# A minibinder against a hydrophobic patch and loop of ParE

The site on the plasmid stabilization system protein ParE, from Flavobacteriaceae, posed a problem of mixed chemistry. Nonpolar side chains from a helix, a loop and a strand lay among charged residues and exposed backbone groups. A binder had to cover the former without leaving the latter stripped of water and unpaired.

Target sequence: MRKIIFSRRSKLQLEELIEYLEYRFSLITKEKFVATLDSFVVLIQKDPEIFPKSEANKKIRKCVISKQTTLYYSFNNQEIRLLSFFDTRQDPTKIKKIK

Starting design, an 85-residue minibinder: GIKEVAEQAIAAGRRVFGLPVEVLRDEPTHRVVRVRTDSPEQQKKVYESVKLVVNSYLASTGDEDKISVDIKPDGNFVYLEFILN

Predicted structure:
């Protein structure tokens, strides 16, 4: 079974996100998010190709966890690397067009 | 599109759960698949997992308004129906 590795960026983003969820909403909201994230990580561990490739980099996979949050990850035969967490309430094409 | 999201549901049944998946309809605008399950407990796990996979996939591609999805446990199966709007 592949090892889960957090990049420095993804670890910081996840820590900030779960702190935000608890503070802004509730402990229950944070716990539900963590349980949902765990469910997606288990799916990725069983089949890392289950979620689509990112448009920007075909070696990176894009997993929408919730209305607000997208996980980007990569993998090889030994590891799954969690690369970043991003807020999915914003359309990715809108982010590109803002520039 | 509709073919790709159906393929992800098939992959969930076959690769994640090791279960038989049958394609019942395979048309450009209408796809139906079913996952054979061996217990009510497995059926619930399959239902929850394929729902996560399908919903995440459609959100990631921007297709949630373009593709209608119905996921139903029934008998010893989980049925997934995809319709292109």
């Amino acid at each position: 079974m592949r090892k889960i590795i957090f990049s420095r960026r993804s670890k910081l983003q996840l820590e900030e996100l779960i702190e935000y969820l608890e503070y802004r909403f509730s402990l229950i909201t944070k716990e539900k998010f963590v349980a949902t994230l765990d469910s997606f990580v288990v799916l990725i561990q069983k089949d890392p190709e289950i979620f689509p490739k990112s448009e920007a980099n075909k070696k990176i996979r894009k997993c929408v966890i919730s209305k607000q949050t997208t996980l980007y990850y990569s993998f090889n035969n030994q590891e799954i690397r969690l690369l970043s967490f991003f807020d999915t309430r914003q359309d990715p094409t809108k982010i590109k067009k803002i520039k | 599109g509709i073919k790709e999201v159906a393929e992800q549901a098939i992959a969930a049944g076959r690769r994640v759960f090791g279960l038989p998946v049958e394609v019942l309809r395979d048309e450009p605008t209408h796809r139906v698949v079913r996952v054979r399950t061996d217990s009510p407990e497995q059926q619930k796990k399959v239902y929850e997992s394929v729902k996560l996979v399908v919903n995440s996939y459609l959100a990631s591609t921007g297709d949630e308004d373009k593709i209608s999805v119905d996921i139903k446990p029934d008998g010893n199966f989980v049925y997934l129906e995809f319709i292109l709007n």

The target helix supplied S39, F40, L43 and K46, the loop D47 and E49 through P52, and the strand K62 through V64. The binder faced them with its helices 1 and 2. All structures and binding outcomes here were computed, and none was measured. Each candidate was built on, and compared with, the best design so far, called the parent.

## The charged rim and the strand edge

The first candidate, R15->A, removed a helix 1 arginine that lay against target D47 in a salt bridge. It was predicted to underperform the parent. A15 made no lasting contact, and binder L52 left target L43, although binder S60 gained packing on target P52 and hydrogen bonds to the strand. These gains apparently did not repay the loss of the ion pair.

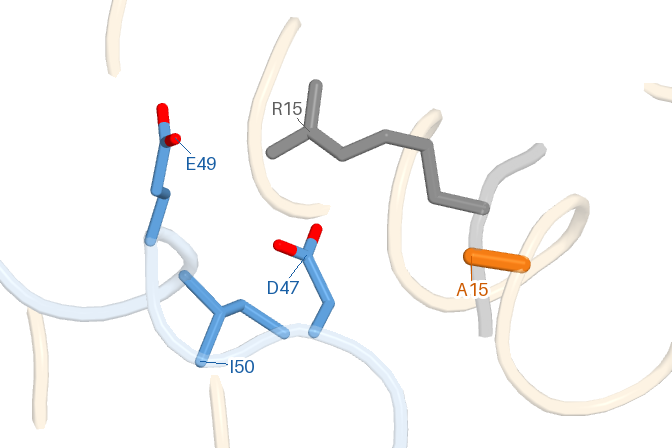
R15->A beside target D47, E49 and I50, with the old side chain in gray, the new one in orange and target residues in blue. Dashes in these pictures mark polar contacts in a single prediction; only those that persist from model to model count as bonds in the text.

V16->E + S60->L altered a helix 1 valine resting on target L43 and K46, and a helix 2 serine that grazed target P52, K62 and V64. The pair was expected to weaken binding greatly. No reliable pose emerged, so contacts could not explain the result. A charge beside target L43 or crowding near the strand might have been responsible.

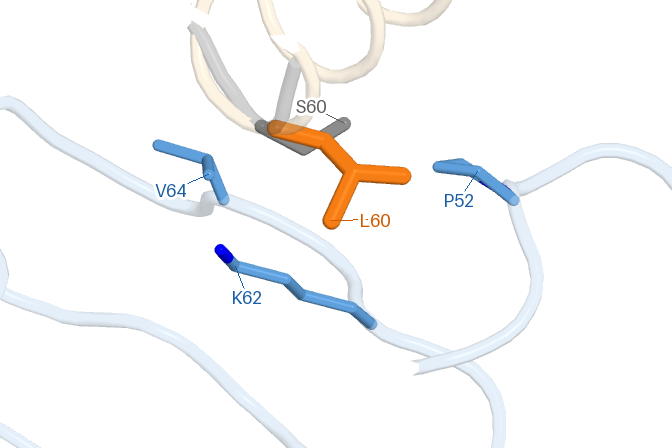
S60->L near target P52, K62 and V64, with the candidate laid onto the parent's pose.

Through R15->K + V16->E, the binder was modified at its bridge to target D47 and its contact with target L43 and K46, and predicted affinity fell sharply. K15 kept the bridge, while E16 formed another with target K46 but gave up the packing on L43. The glutamate was the likelier cause, suggesting that an extra ion pair could not replace nonpolar contact here.

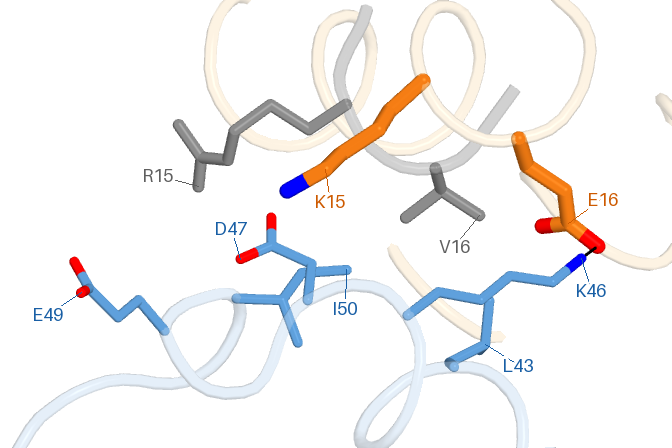
R15->K + V16->E with target L43, K46, D47, E49 and I50.

S56->L replaced a helix 2 serine that sat against target F40 and F51 and hydrogen-bonded to the backbone of target V64. Relative to the parent, it made a far poorer predicted binder, which could not be placed with confidence. Leucine has no hydroxyl for that bond and was probably too large for the space.

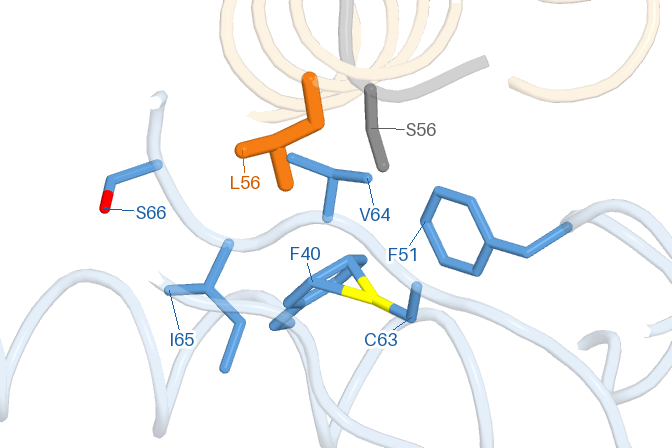
S56->L among target F40, F51 and C63 through S66.

## The nonpolar surface from target F40 to P52

Y57->M changed a helix 2 tyrosine that only brushed target P52. The modelled interface became neither stronger nor weaker, and the parent was retained. M57 did settle against the proline, but this contact seemed to offer little net benefit.

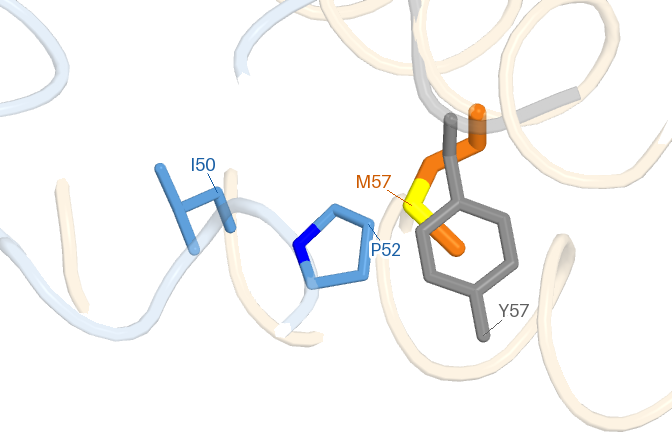
Y57->M next to target I50 and P52.

Q8->E + L52->M changed a helix 1 glutamine at the edge of target I50 and a helix 2 leucine packed against target F40 and L43. The computed effect was a decrease in binding. E8 lay on target I50, and M52 kept the leucine's partners while adding target S39. Binder Y57 and S60 also gained contacts, so the contacts did not account for the decline. Repulsion from the acidic loop or the cost of ordering a flexible methionine may have contributed.

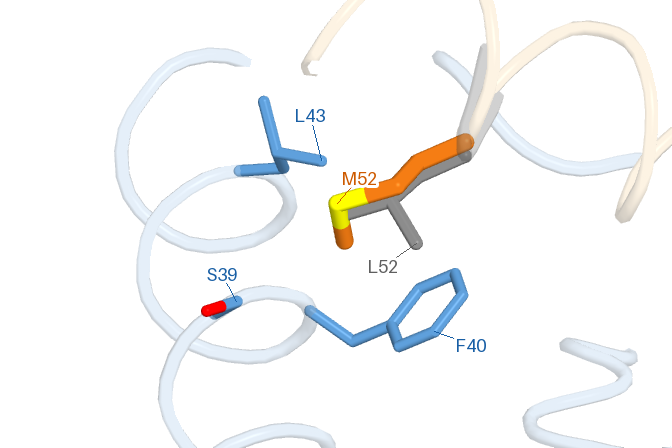
L52->M with target S39, F40 and L43.

S49->M + Y57->L involved two helix 2 residues in marginal contact with target L43 and P52, respectively. The binder carrying both fell short of the parent in predicted binding. M49 reached target V42 and L43, L57 only skimmed the loop, and binder L52 lost target L43. The methionine may have competed with L52 for that surface, though its effect was not isolated.

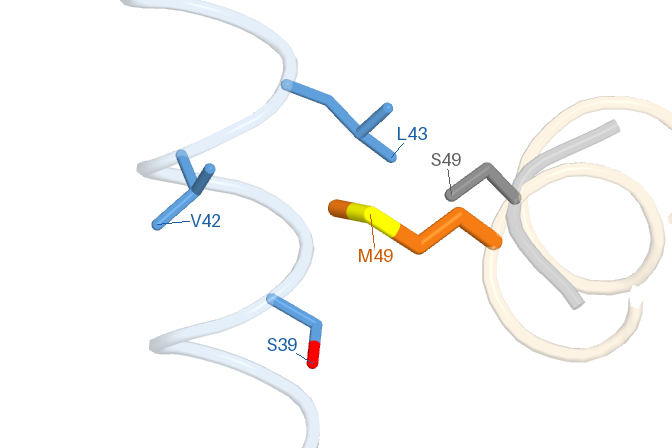
S49->M with target S39, V42 and L43.

Q8->F + S49->I put hydrophobic side chains where polar ones had lightly touched target I50 and L43. The prediction was much weaker binding. F8 packed against target I50 and F51, whereas I49 scarcely reached target S39. Despite some gains elsewhere, packing was lost between binder R15, L52 and V53 and target D47, L43 and I50, respectively. The added bulk probably disturbed the seating of both helices.

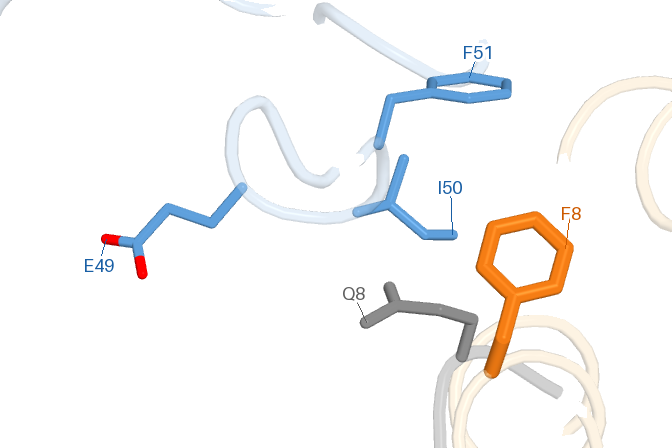
Q8->F beside target E49, I50 and F51.

## The target loop and its flanks

With R15->Y + V16->D, the binder's partners for target D47, L43 and K46 were replaced, and its computed affinity dropped steeply. The pose shifted: Y15 took over target L43 and K46, D16 hardly met K46, and the bridge to D47 vanished. Binder L52, V53 and S56 each lost some packing, suggesting that the tyrosine filled the valine's role only at the expense of helix 2.

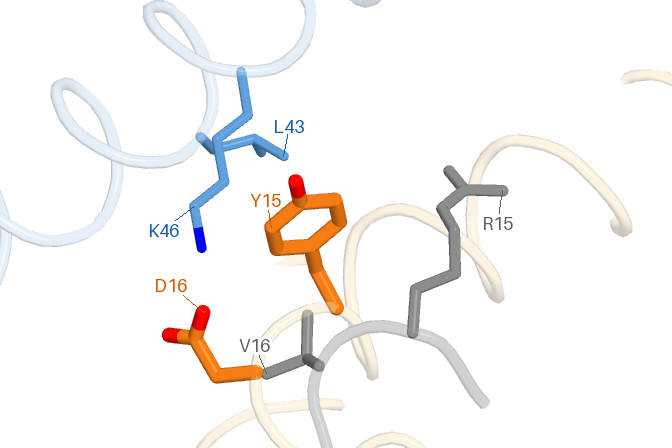
R15->Y + V16->D at target L43 and K46, with the parent laid onto the candidate's pose.

Q8->R lengthened the helix 1 side chain that had grazed target I50 and gave it a positive charge. Relative to the parent, this was predicted to be a better binder, and it became the new parent. R8 packed on target I50 and hydrogen-bonded to the backbone of E49, I50 and F51. A long chain ending in hydrogen-bond donors plausibly suited the loop well enough to outweigh the like charge of nearby target R61.

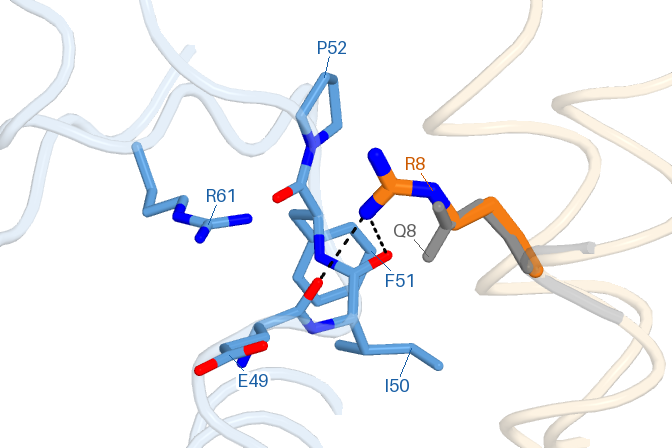
Q8->R with target E49, I50, F51, P52 and R61.

V16->W + S60->Q enlarged the valine on target L43 and K46 and the serine that now rested on target K62. Under these changes the interface was predicted to become far weaker, and no dependable pose was found. Crowding at either position was plausible, but the two could not be separated.

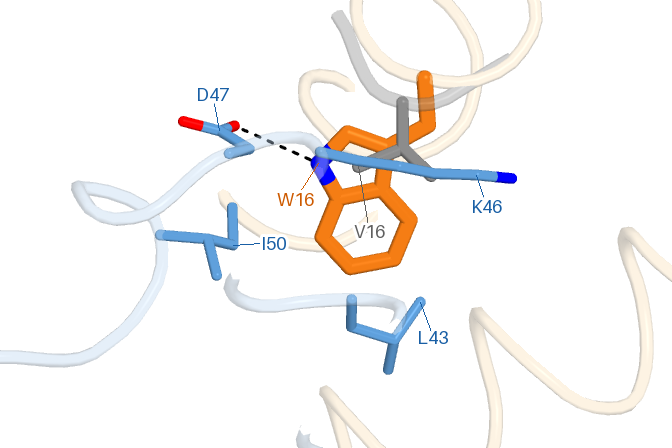
V16->W near target L43, K46, D47 and I50.

A12->V + S60->A changed a helix 1 alanine just within reach of target I50, along with the serine on target K62. Computed binding showed an increase, and both changes were carried forward with R8. V12 packed against target I50, and A60 against target P52 and K62. Binder V53 also gained target F51, and binder T61 gained target P52. A closer nonpolar fit around the loop was the likely reason, although neither change could be credited alone.

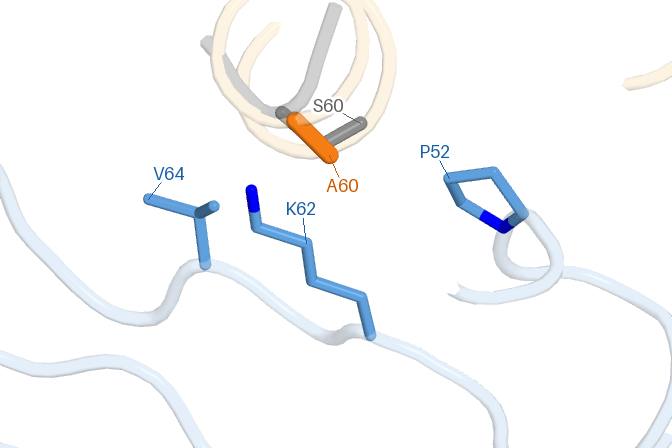
S60->A with target P52, K62 and V64.

## Binder helix 2 and the adjoining scaffold

S49->M + L52->I altered the serine bordering target L43 and the leucine spanning target F40 and L43. This candidate was predicted to underperform the parent by a wide margin. M49 lay on target L43, but I52 held only F40, and binder V12 lost target I50. Isoleucine branches closer to the backbone than leucine and may have been unable to cover both partners, particularly with methionine alongside.

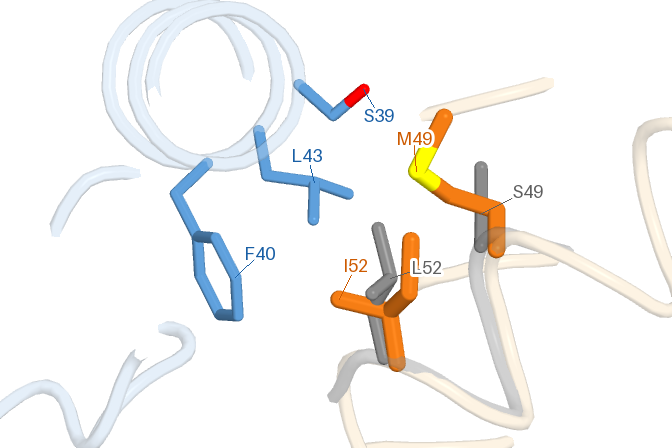
S49->M + L52->I with target S39, F40 and L43.

Y47->L changed a helix 2 residue that had no persistent contact with the target. It was expected to leave binding about unchanged and was not kept. L47 made no steady contact either, consistent with a position outside the interface.

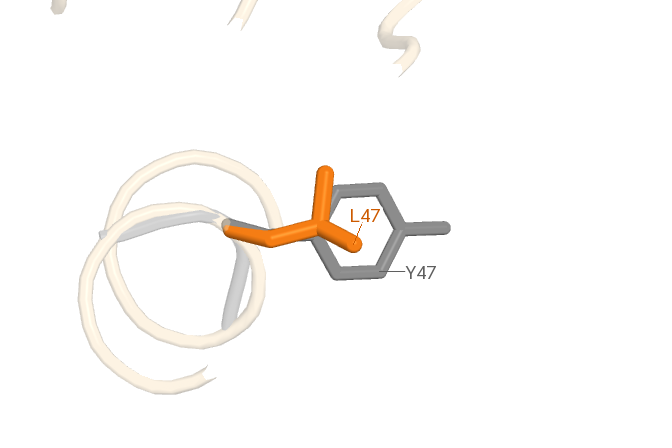
Y47->L, with no target residue close enough to be drawn.

Through S49->Y + Y57->I, the binder exchanged the serine near target L43 and the tyrosine that by now packed on target P52. Its predicted affinity held steady, and the parent stayed. Y49 covered target L43, I57 touched the loop only lightly, and binder R8 gained a hydrogen bond to the target E49 backbone. Binder V12 and L52 lost target I50 and L43, respectively, so those losses could apparently be offset.

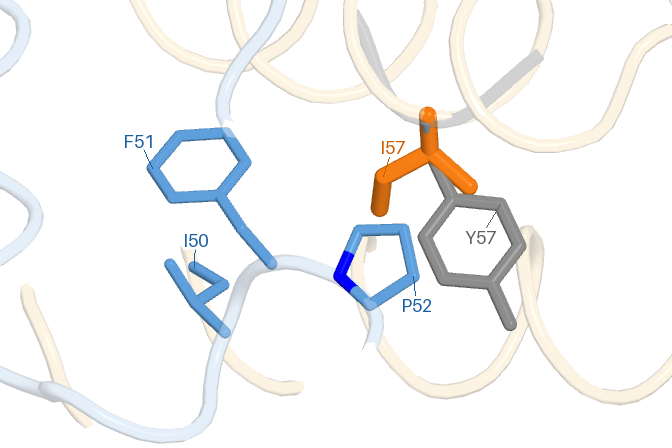
Y57->I beside target I50, F51 and P52.

V33->I + Y57->W paired a change in binder strand 2, out of contact with the target, with replacement of the tyrosine on target P52. The modelled result was a binder roughly equivalent to the parent, and it was not adopted. I33 stayed off the target, W57 spread over target I50, F51 and P52, and binder R8 again bonded to target E49. Wider coverage from position 57 seemed to add little.

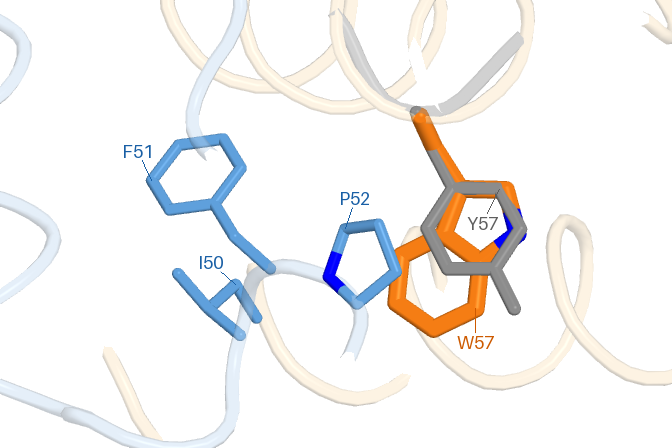
Y57->W beside target I50, F51 and P52.

## Binder helix 1

R8->K substituted another cation for the arginine, whose only steady contact in this parent was with target I50. The predicted interface was about as strong as before, and arginine was retained. K8 packed on target I50 and hydrogen-bonded to the E49 backbone, close to target R61. This suggested that the benefit at position 8 came from features the two residues share, such as length and a positive tip.

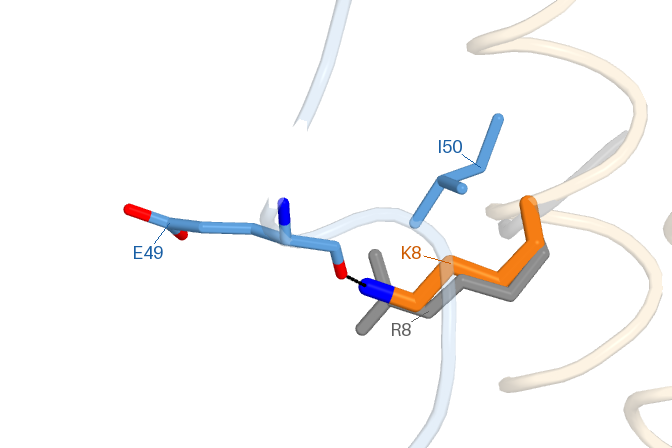
R8->K with target E49 and I50.

V16->L extended the side chain lying on target L43 and K46 by one carbon. There was essentially no computed difference in binding, and valine was kept. L16 packed against target K46 and D47 and no longer against L43. The position appeared to accept a moderately sized aliphatic residue even when its partners shifted.

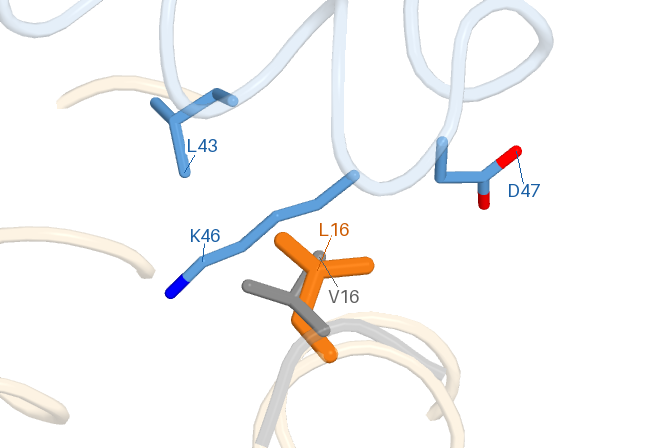
V16->L with target L43, K46 and D47.

## The interface as a whole

The best design overall carried Q8->R + A12->V + S60->A. It was predicted to bind far better than the starting design, and its interface was modelled with confidence.

Final sequence: GIKEVAERAIAVGRRVFGLPVEVLRDEPTHRVVRVRTDSPEQQKKVYESVKLVVNSYLAATGDEDKISVDIKPDGNFVYLEFILN

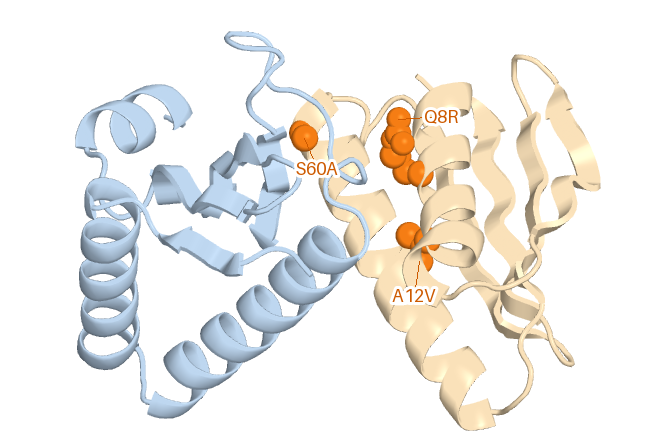
The whole final complex, with the target in pale blue, the binder in pale orange and side chains that differ from the start as orange spheres.

On binder helix 2, the predictions favored a closely fitted core. Leucine at 52 covered target F40 and L43, and valine at 53 met target L43, I50 and F51. Small residues suited the approach to the strand: serine at 56, bonded to the target V64 backbone, and alanines at 59 and 60, with T61 alongside on target P52. Binder positions 53, 59 and 61 were never varied, so their roles rested on contacts alone. Position 57 tolerated several large hydrophobic residues.

On binder helix 1, the predictions favored arginine or lysine at 8 against the target loop, a cation at 15 for target D47, and valine or leucine at 16. Valine at 12, on target I50, was favored together with alanine at 60.

The clearest changes to avoid, each tested alone, were trimming binder position 15 to alanine and placing leucine at 56. Paired changes also argued, less directly, against acidic residues or tryptophan at 16, larger residues at 60, glutamate or phenylalanine at 8, and methionine or isoleucine at 49 or 52. Overall, the predictions favored a snug nonpolar face with polar groups matched to the target's rim and backbone, and did not reward added bulk or extra contacts in themselves.